# Designing a nanobody against a DUF2384 domain

The target is a DUF2384 domain-containing protein from Pseudomonadaceae.

Target sequence: MHTFVKHISGKYLIELPEQLVRSMHITAGDRLYIWEVTADGMKRIVVTSSPVHPEAPSMSDACHENHYQVQQLENLALTIFSSREMADRWLSNPKGYLNGLSPLEAARGGRMDEVMERLAQLKSGYF

Starting nanobody, numbered sequentially along the chain: QVQLQESGGGLVQSGGSLRLSCAASRNIDDIQVVGWYRQAPGNQRELVASILSGGGTNYVDSVKGRFTISRDIAENTVYLQMNSLNPEDTAVYYCKGAELLDDGMVKYWGKGTQVTVSS

Predicted starting complex, target first:
């Protein structure tokens, strides 16, 4: 899920996706806490329903490796597709040969080699 | 279904140049890869060069520095500029494309264009 920043009357606003509102039990007038969290050289915006500061996660070696591999998949897709929008659409759409998973879901679930093989065939010229 | 049509082949003397064109029946931004392949009599079809819709290119060693693959999106055409031609470049040149779809990869060939390099 995603949202867009809007700049209206000197304010920067985001629309909360309905799925998030339901899962977090947010209603109009609720107070949310916003944190800037830096971990592994990445800055994140974290929104919580409590005033407790979220600690920056210490990623395990296995989680850290998968994160970088997913970034490499995204970068490879950007070299193959003519736009980020096209690459993102392909990466997010379910594939029959991945049993209904999207390429991103398959990659995060330990099927990175299957996803990368498809793209590598195109890049090699031996498709 | 996408159709590919090659043109620009012909007879040329050694050391000369030709530019091959591969015209697509629709927007080449939707075709993730286009490649040029060649087949001399009695041989298997071999890769010459390929270009991804994101811009990356690949060349076989025998043509590096002599051949250049490029795209013209407005004309829906992929070009192969062939310089410093020699008789070993004599072959039928084919254009091949592939699209990544949700249920797999769709591939299509052109009909080919003859290139003959005389000594």
């Amino acid at each position: 899920m995603h949202t867009f920043v809007k700049h209206i009357s000197g304010k920067y606003l985001i629309e909360l996706p309905e799925q998030l509102v339901r899962s977090m039990h947010i209603t109009a007038g609720d107070r949310l806490y916003i944190w800037e969290v830096t971990a592994d050289g990445m800055k994140r915006i974290v929104v919580t329903s409590s005033p407790v500061h979220p600690e920056a996660p210490s990623m395990s070696d296995a989680c850290h490796e998968n994160h970088y591999q997913v970034q490499q998949l995204e970068n490879l897709a950007l070299t193959i597709f003519s736009s980020r929008e096209m690459a993102d659409r392909w990466l997010s759409n379910p594939k029959g040969y991945l049993n209904g998973l999207s390429p991103l879901e398959a990659a995060r679930g330990g099927r990175m080699d299957e996803v990368m093989e498809r793209l590598a065939q195109l890049k090699s010229g031996y498709f | 279904q996408v159709q590919l049509q090659e043109s620009g082949g012909g007879l040329v003397q050694s050391g000369g140049s030709l530019r091959l064109s591969c015209a697509a029946s629709r927007n080449i931004d939707d075709i993730q890869v286009v490649g040029w392949y060649r087949q001399a009599p009695g041989n298997q079809r071999e890769l010459v060069a390929s270009i991804l819709s994101g811009g990356g290119t690949n060349y076989v060693d025998s043509v590096k520095g002599r051949f250049t693959i490029s795209r013209d999106i407005a004309e829906n055409t992929v070009y192969l500029q062939m310089n410093s031609l020699n008789p070993e470049d004599t072959a039928v040149y084919y254009c091949k494309g592939a699209e990544l779809l949700d249920d797999g990869m769709v591939k299509y060939w052109g009909k080919g264009t003859q290139v003959t390099v005389s000594s």

All structures and outcomes here were computed from models of the binding interface, not measured.

## CDR2 and the target's T79–S82 stretch

Round 1 changed L to I at position 52 and G to Q at position 54, and the design was predicted to bind worse than the start. In the binder's CDR2, I52 kept the contact with target K123 but traded I80 for T79. Q54 formed hydrogen bonds to the backbone of target F81 and S82, but G54's backbone bond with I80 disappeared, as did the one between binder D102 and target G96. The new bonds may not have made up for those lost.

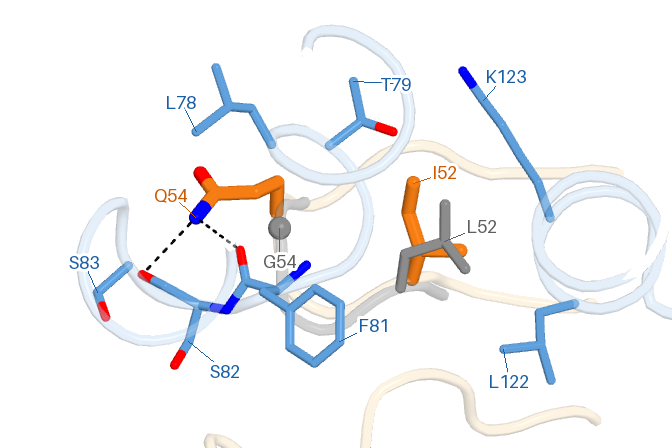
L to I at 52 and G to Q at 54 near target T79, F81, S82 and K123, with old side chains gray, new ones orange and target residues blue. Throughout, dashed lines are the polar contacts of just the one model drawn; the discussion ignores those that don't recur across predictions.

Round 2 combined G to N at position 54 with A to M at position 98, and came out far behind in the prediction. The model could not place the binder reliably, so there were no new contacts to read. Both mutations enlarged small residues, which had sat against target I80 and F127 respectively, so crowding was a possible cause.

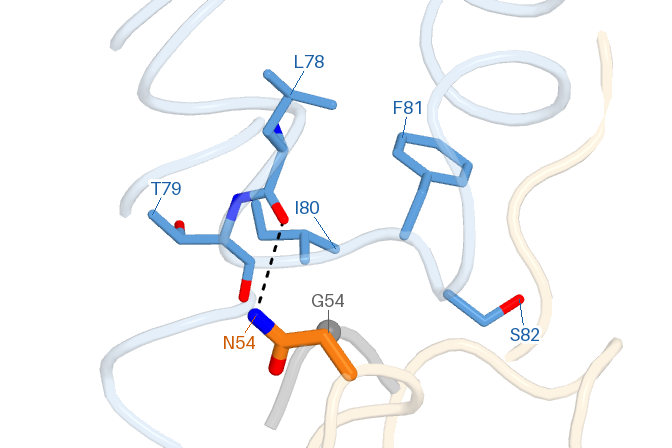
G to N at 54, with target L78 through S82.

In round 3, G to A at position 54 alone was predicted to stabilize the complex. A54 preserved the backbone bond with target I80 and added contact with the T79 and I80 residues, while binder D29 gained a hydrogen bond to target S82. A methyl group probably filled a little space without displacing the loop. This design became the running best.

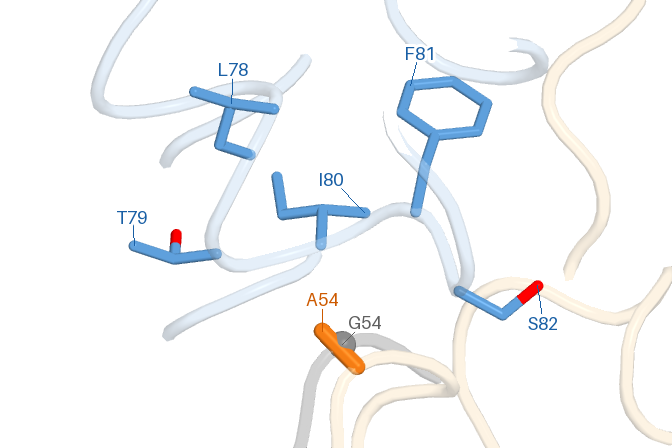
G to A at 54, with target T79, I80 and their neighbours.

## CDR1 and the adjoining loops

Round 4 tried D to Y at position 29, and predicted binding stayed about level. Y29 still lay against target S82 but lacked D29's hydrogen bond to it, and binder S53 lost a bond to the target's I80 backbone. The ring found no new partner, and the mutation was not kept.

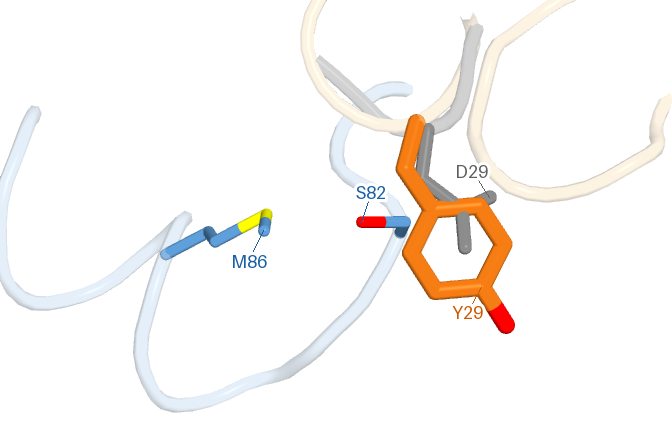
D to Y at 29, with target S82 and M86.

With V to I at position 33 and S to A at position 53, round 5 was more likely to bind, by the model. I33 touched target L122 and F127, as valine had. A53 gave up serine's side-chain hydrogen bonds, but bonded to target I80 through its backbone and rested against F81 and S82. Extra nonpolar surface may have suited these largely hydrophobic patches, though neither mutation could be credited separately. Both entered the running best.

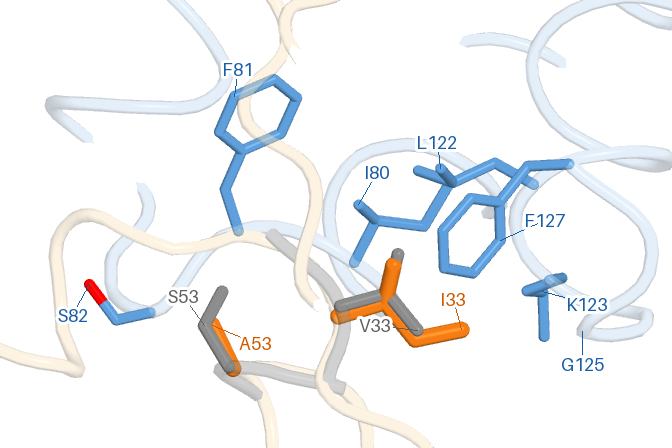
V to I at 33 and S to A at 53, with target I80, F81, S82, L122 and F127.

Round 6 changed Q to N at position 32 and D to Y at position 102, and was predicted to destabilize the complex. The shorter N32 reached target I80 but no longer F81. Y102 gave up aspartate's salt bridge with target K95 and only grazed P94 and K95. Binder A53 and A54 also lost their backbone bonds with I80, suggesting that CDR2 had shifted. The pair was dropped.

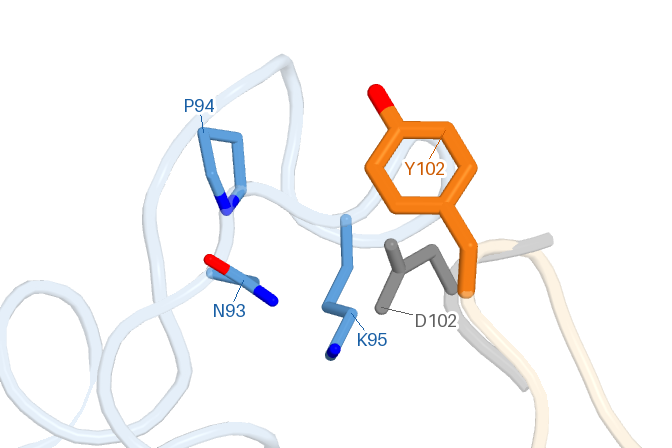
D to Y at 102, with target N93, P94 and K95.

## The CDR3 and CDR2 contact surfaces

In round 7, L to Y at position 100 left the design less likely to bind, by the model. L100 had nestled among target F81, W90 and L122. Tyrosine added R118 and L119, including a hydrogen bond to the R118 backbone, but lost F81. Leucine's compact, nonpolar shape seemingly fitted this hydrophobic cluster better, so it stayed.

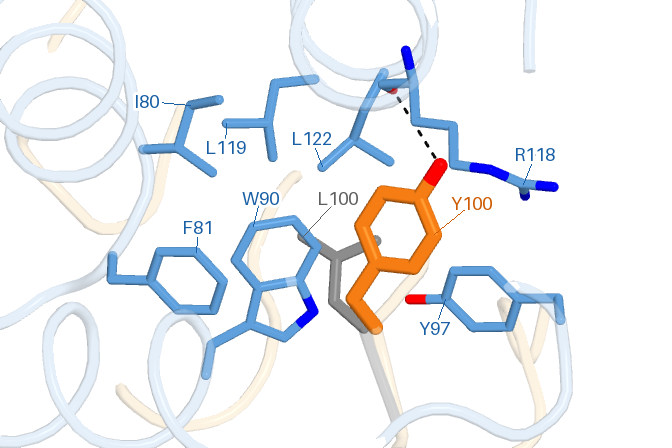
L to Y at 100, with target F81, W90, R118, L119 and L122.

Round 8 paired A to N at position 53 with N to Q at position 58, and was predicted to bind far worse. N53 made the same contacts as alanine, and Q58 bonded to the backbone of target K123 as well as S124. Binder D29 lost its hold on target S82, but the contacts did not explain so large a drop.

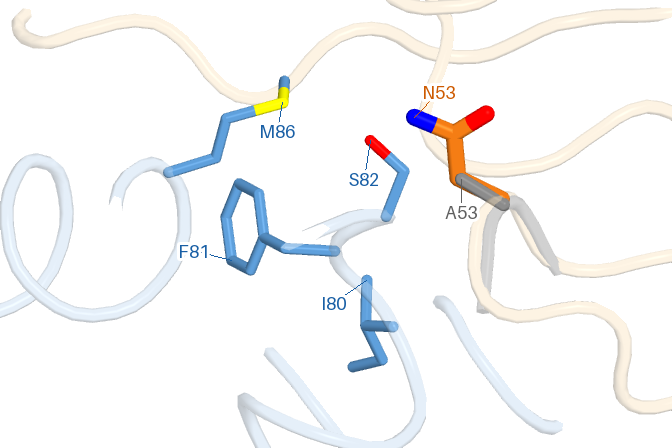
A to N at 53, with target I80, F81, S82 and M86.

Round 9, with L to W at position 52 and G to Q at position 104, fell far behind in the prediction. No trustworthy arrangement of the complex emerged. L52 had sat between target I80 and K123, where tryptophan may have been too bulky. However, G104 had only skimmed target R118, and replacing it could also have altered the shape of CDR3.

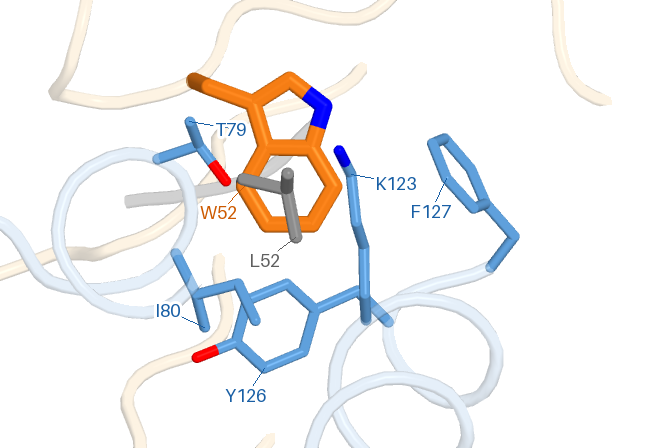
L to W at 52, with target T79, I80, K123, Y126 and F127.

## CDR3 and the target's C-terminal end

Round 10 made three mutations: K to F at position 96, A to W at position 98 and K to L at position 107. The design was predicted to bind worse. All three new side chains touched the target's terminal F127, and W98 also reached Q121, L122 and Y126. But F96 could not make lysine's hydrogen bond to the F127 backbone, and binder I33 lost F127 while L52 lost I80. The added bulk may have displaced existing contacts. The round 5 design remained the running best.

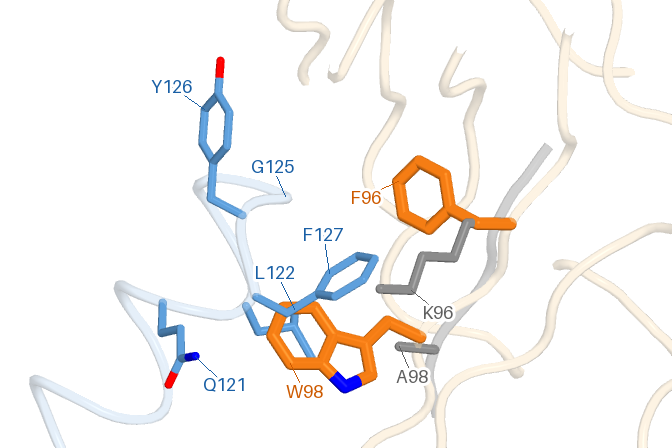
K to F at 96 and A to W at 98, with target Q121, L122, Y126 and F127.

Round 11 combined A to G at position 98, D to Y at position 102 and M to I at position 105, and came out ahead in the prediction. G98 largely withdrew from target F127. I105 retained methionine's contacts with target L122 and F127 and added R118 and Q121. Y102 replaced the salt bridge by lying along target P94, K95 and G96, with a backbone bond to G96.

The same tyrosine had made little contact in round 6, so its fit apparently depended on the accompanying mutations. Glycine may have let CDR3 settle closer, though that was not tested alone. All three joined the running best.

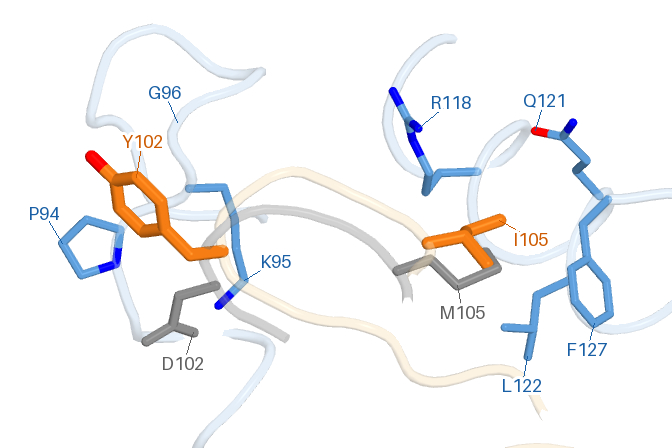
D to Y at 102 and M to I at 105, with target P94, K95, G96, R118, Q121, L122 and F127.

In round 12, I to Q at position 105 was predicted to destabilize the complex. Glutamine lost target R118 and Q121 and only brushed L122 and F127. Binder L100 also lost target L119, and Y102 lost some contact with G96. This suggested that a nonpolar side chain here helped seat the whole loop, and I105 stayed.

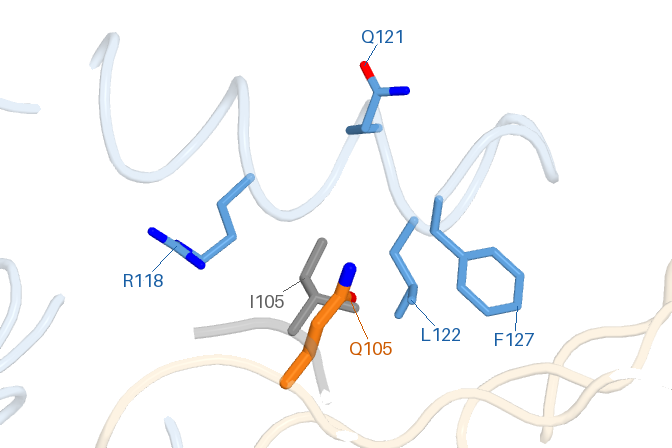
I to Q at 105, with target R118, Q121, L122 and F127.

## Side chains across the three loops

Round 13 changed I to L at position 33, with essentially no change in predicted binding. Leucine met the same target residues, L122, K123 and F127, while binder K96 moved its hydrogen bond from the F127 backbone to that of G125. The site appeared to accept either isomer, and I33 was retained.

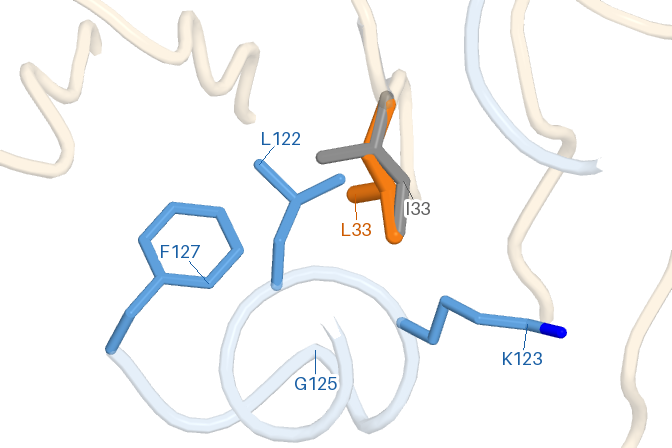
I to L at 33, with target L122, K123, G125 and F127.

Round 14 tried A to G at position 54, Y to D at position 102 and I to L at position 105, and was less likely to bind, by the model. G54 made backbone bonds with target T79 and I80 but lacked alanine's side-chain contact. D102 restored the K95 salt bridge while losing P94 and G96, and L105 no longer reached R118 or Q121. The thinner contact at these sites probably outweighed the recovered charge pair, and none was kept.

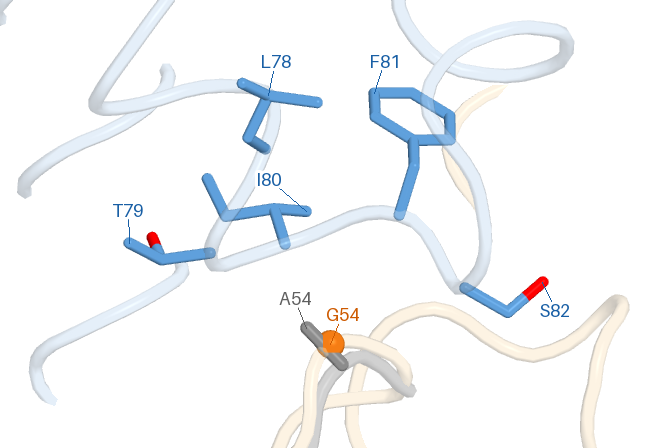
A to G at 54, with target L78 through S82.

In round 15, L to I at position 101 left the prediction about where it was. Both side chains made only glancing contact with target K95 and Y97, so the swap likely had little to act on. L101 stayed.

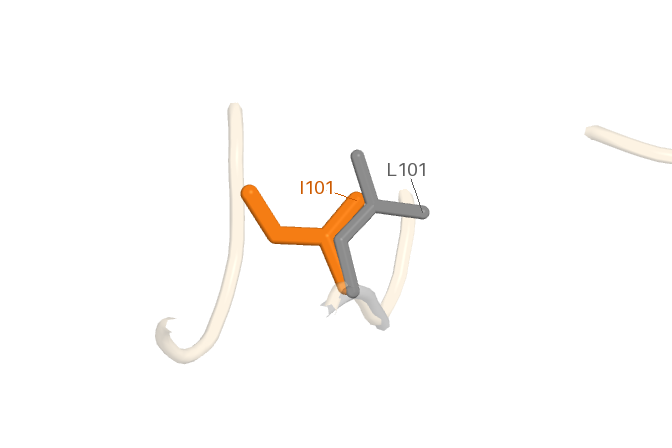
L to I at 101, with no target residue close enough to be drawn.

## What this target wants from a binder

The best design overall came from round 11 and carried I33, A53, A54, G98, Y102 and I105. It was predicted to bind far better than the start, with a confidently modelled interface.

Final sequence: QVQLQESGGGLVQSGGSLRLSCAASRNIDDIQIVGWYRQAPGNQRELVASILAAGGTNYVDSVKGRFTISRDIAENTVYLQMNSLNPEDTAVYYCKGGELLYDGIVKYWGKGTQVTVSS

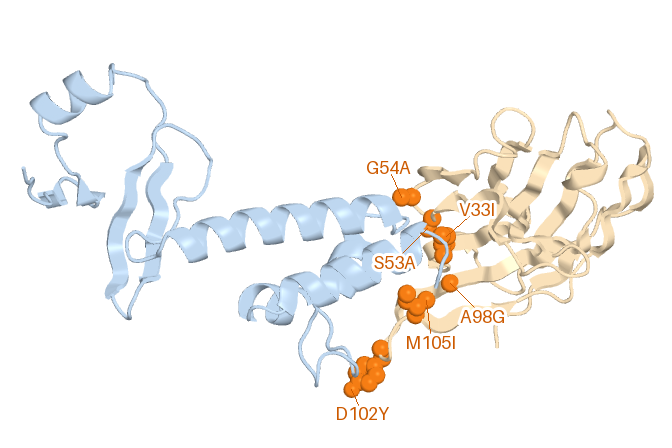
The whole final complex, with the target pale blue, the binder pale orange and side chains that differ from the start as orange spheres.

The predictions favor a CDR2 that keeps its backbone bonds to target I80, with alanines at binder positions 53 and 54, flanked by L52 and Q32. Against the hydrophobic surface formed by target F81, W90, L122 and F127, they favor medium aliphatic side chains: leucine at 100, isoleucine at 105, and isoleucine or leucine at 33. Binder Y102 suited the target's P94–G96 loop when accompanied by G98 and I105. Binder Y37 and K96 supplied hydrogen bonds to the target's terminal backbone, while positions 29 and 101 tolerated the swaps tried.

The predictions argue against tyrosine at 100 and glutamine at 105. Designs with amides at 53 or 54, or bulky residues at 52 or 98, also fell behind, although those mutations always came with others.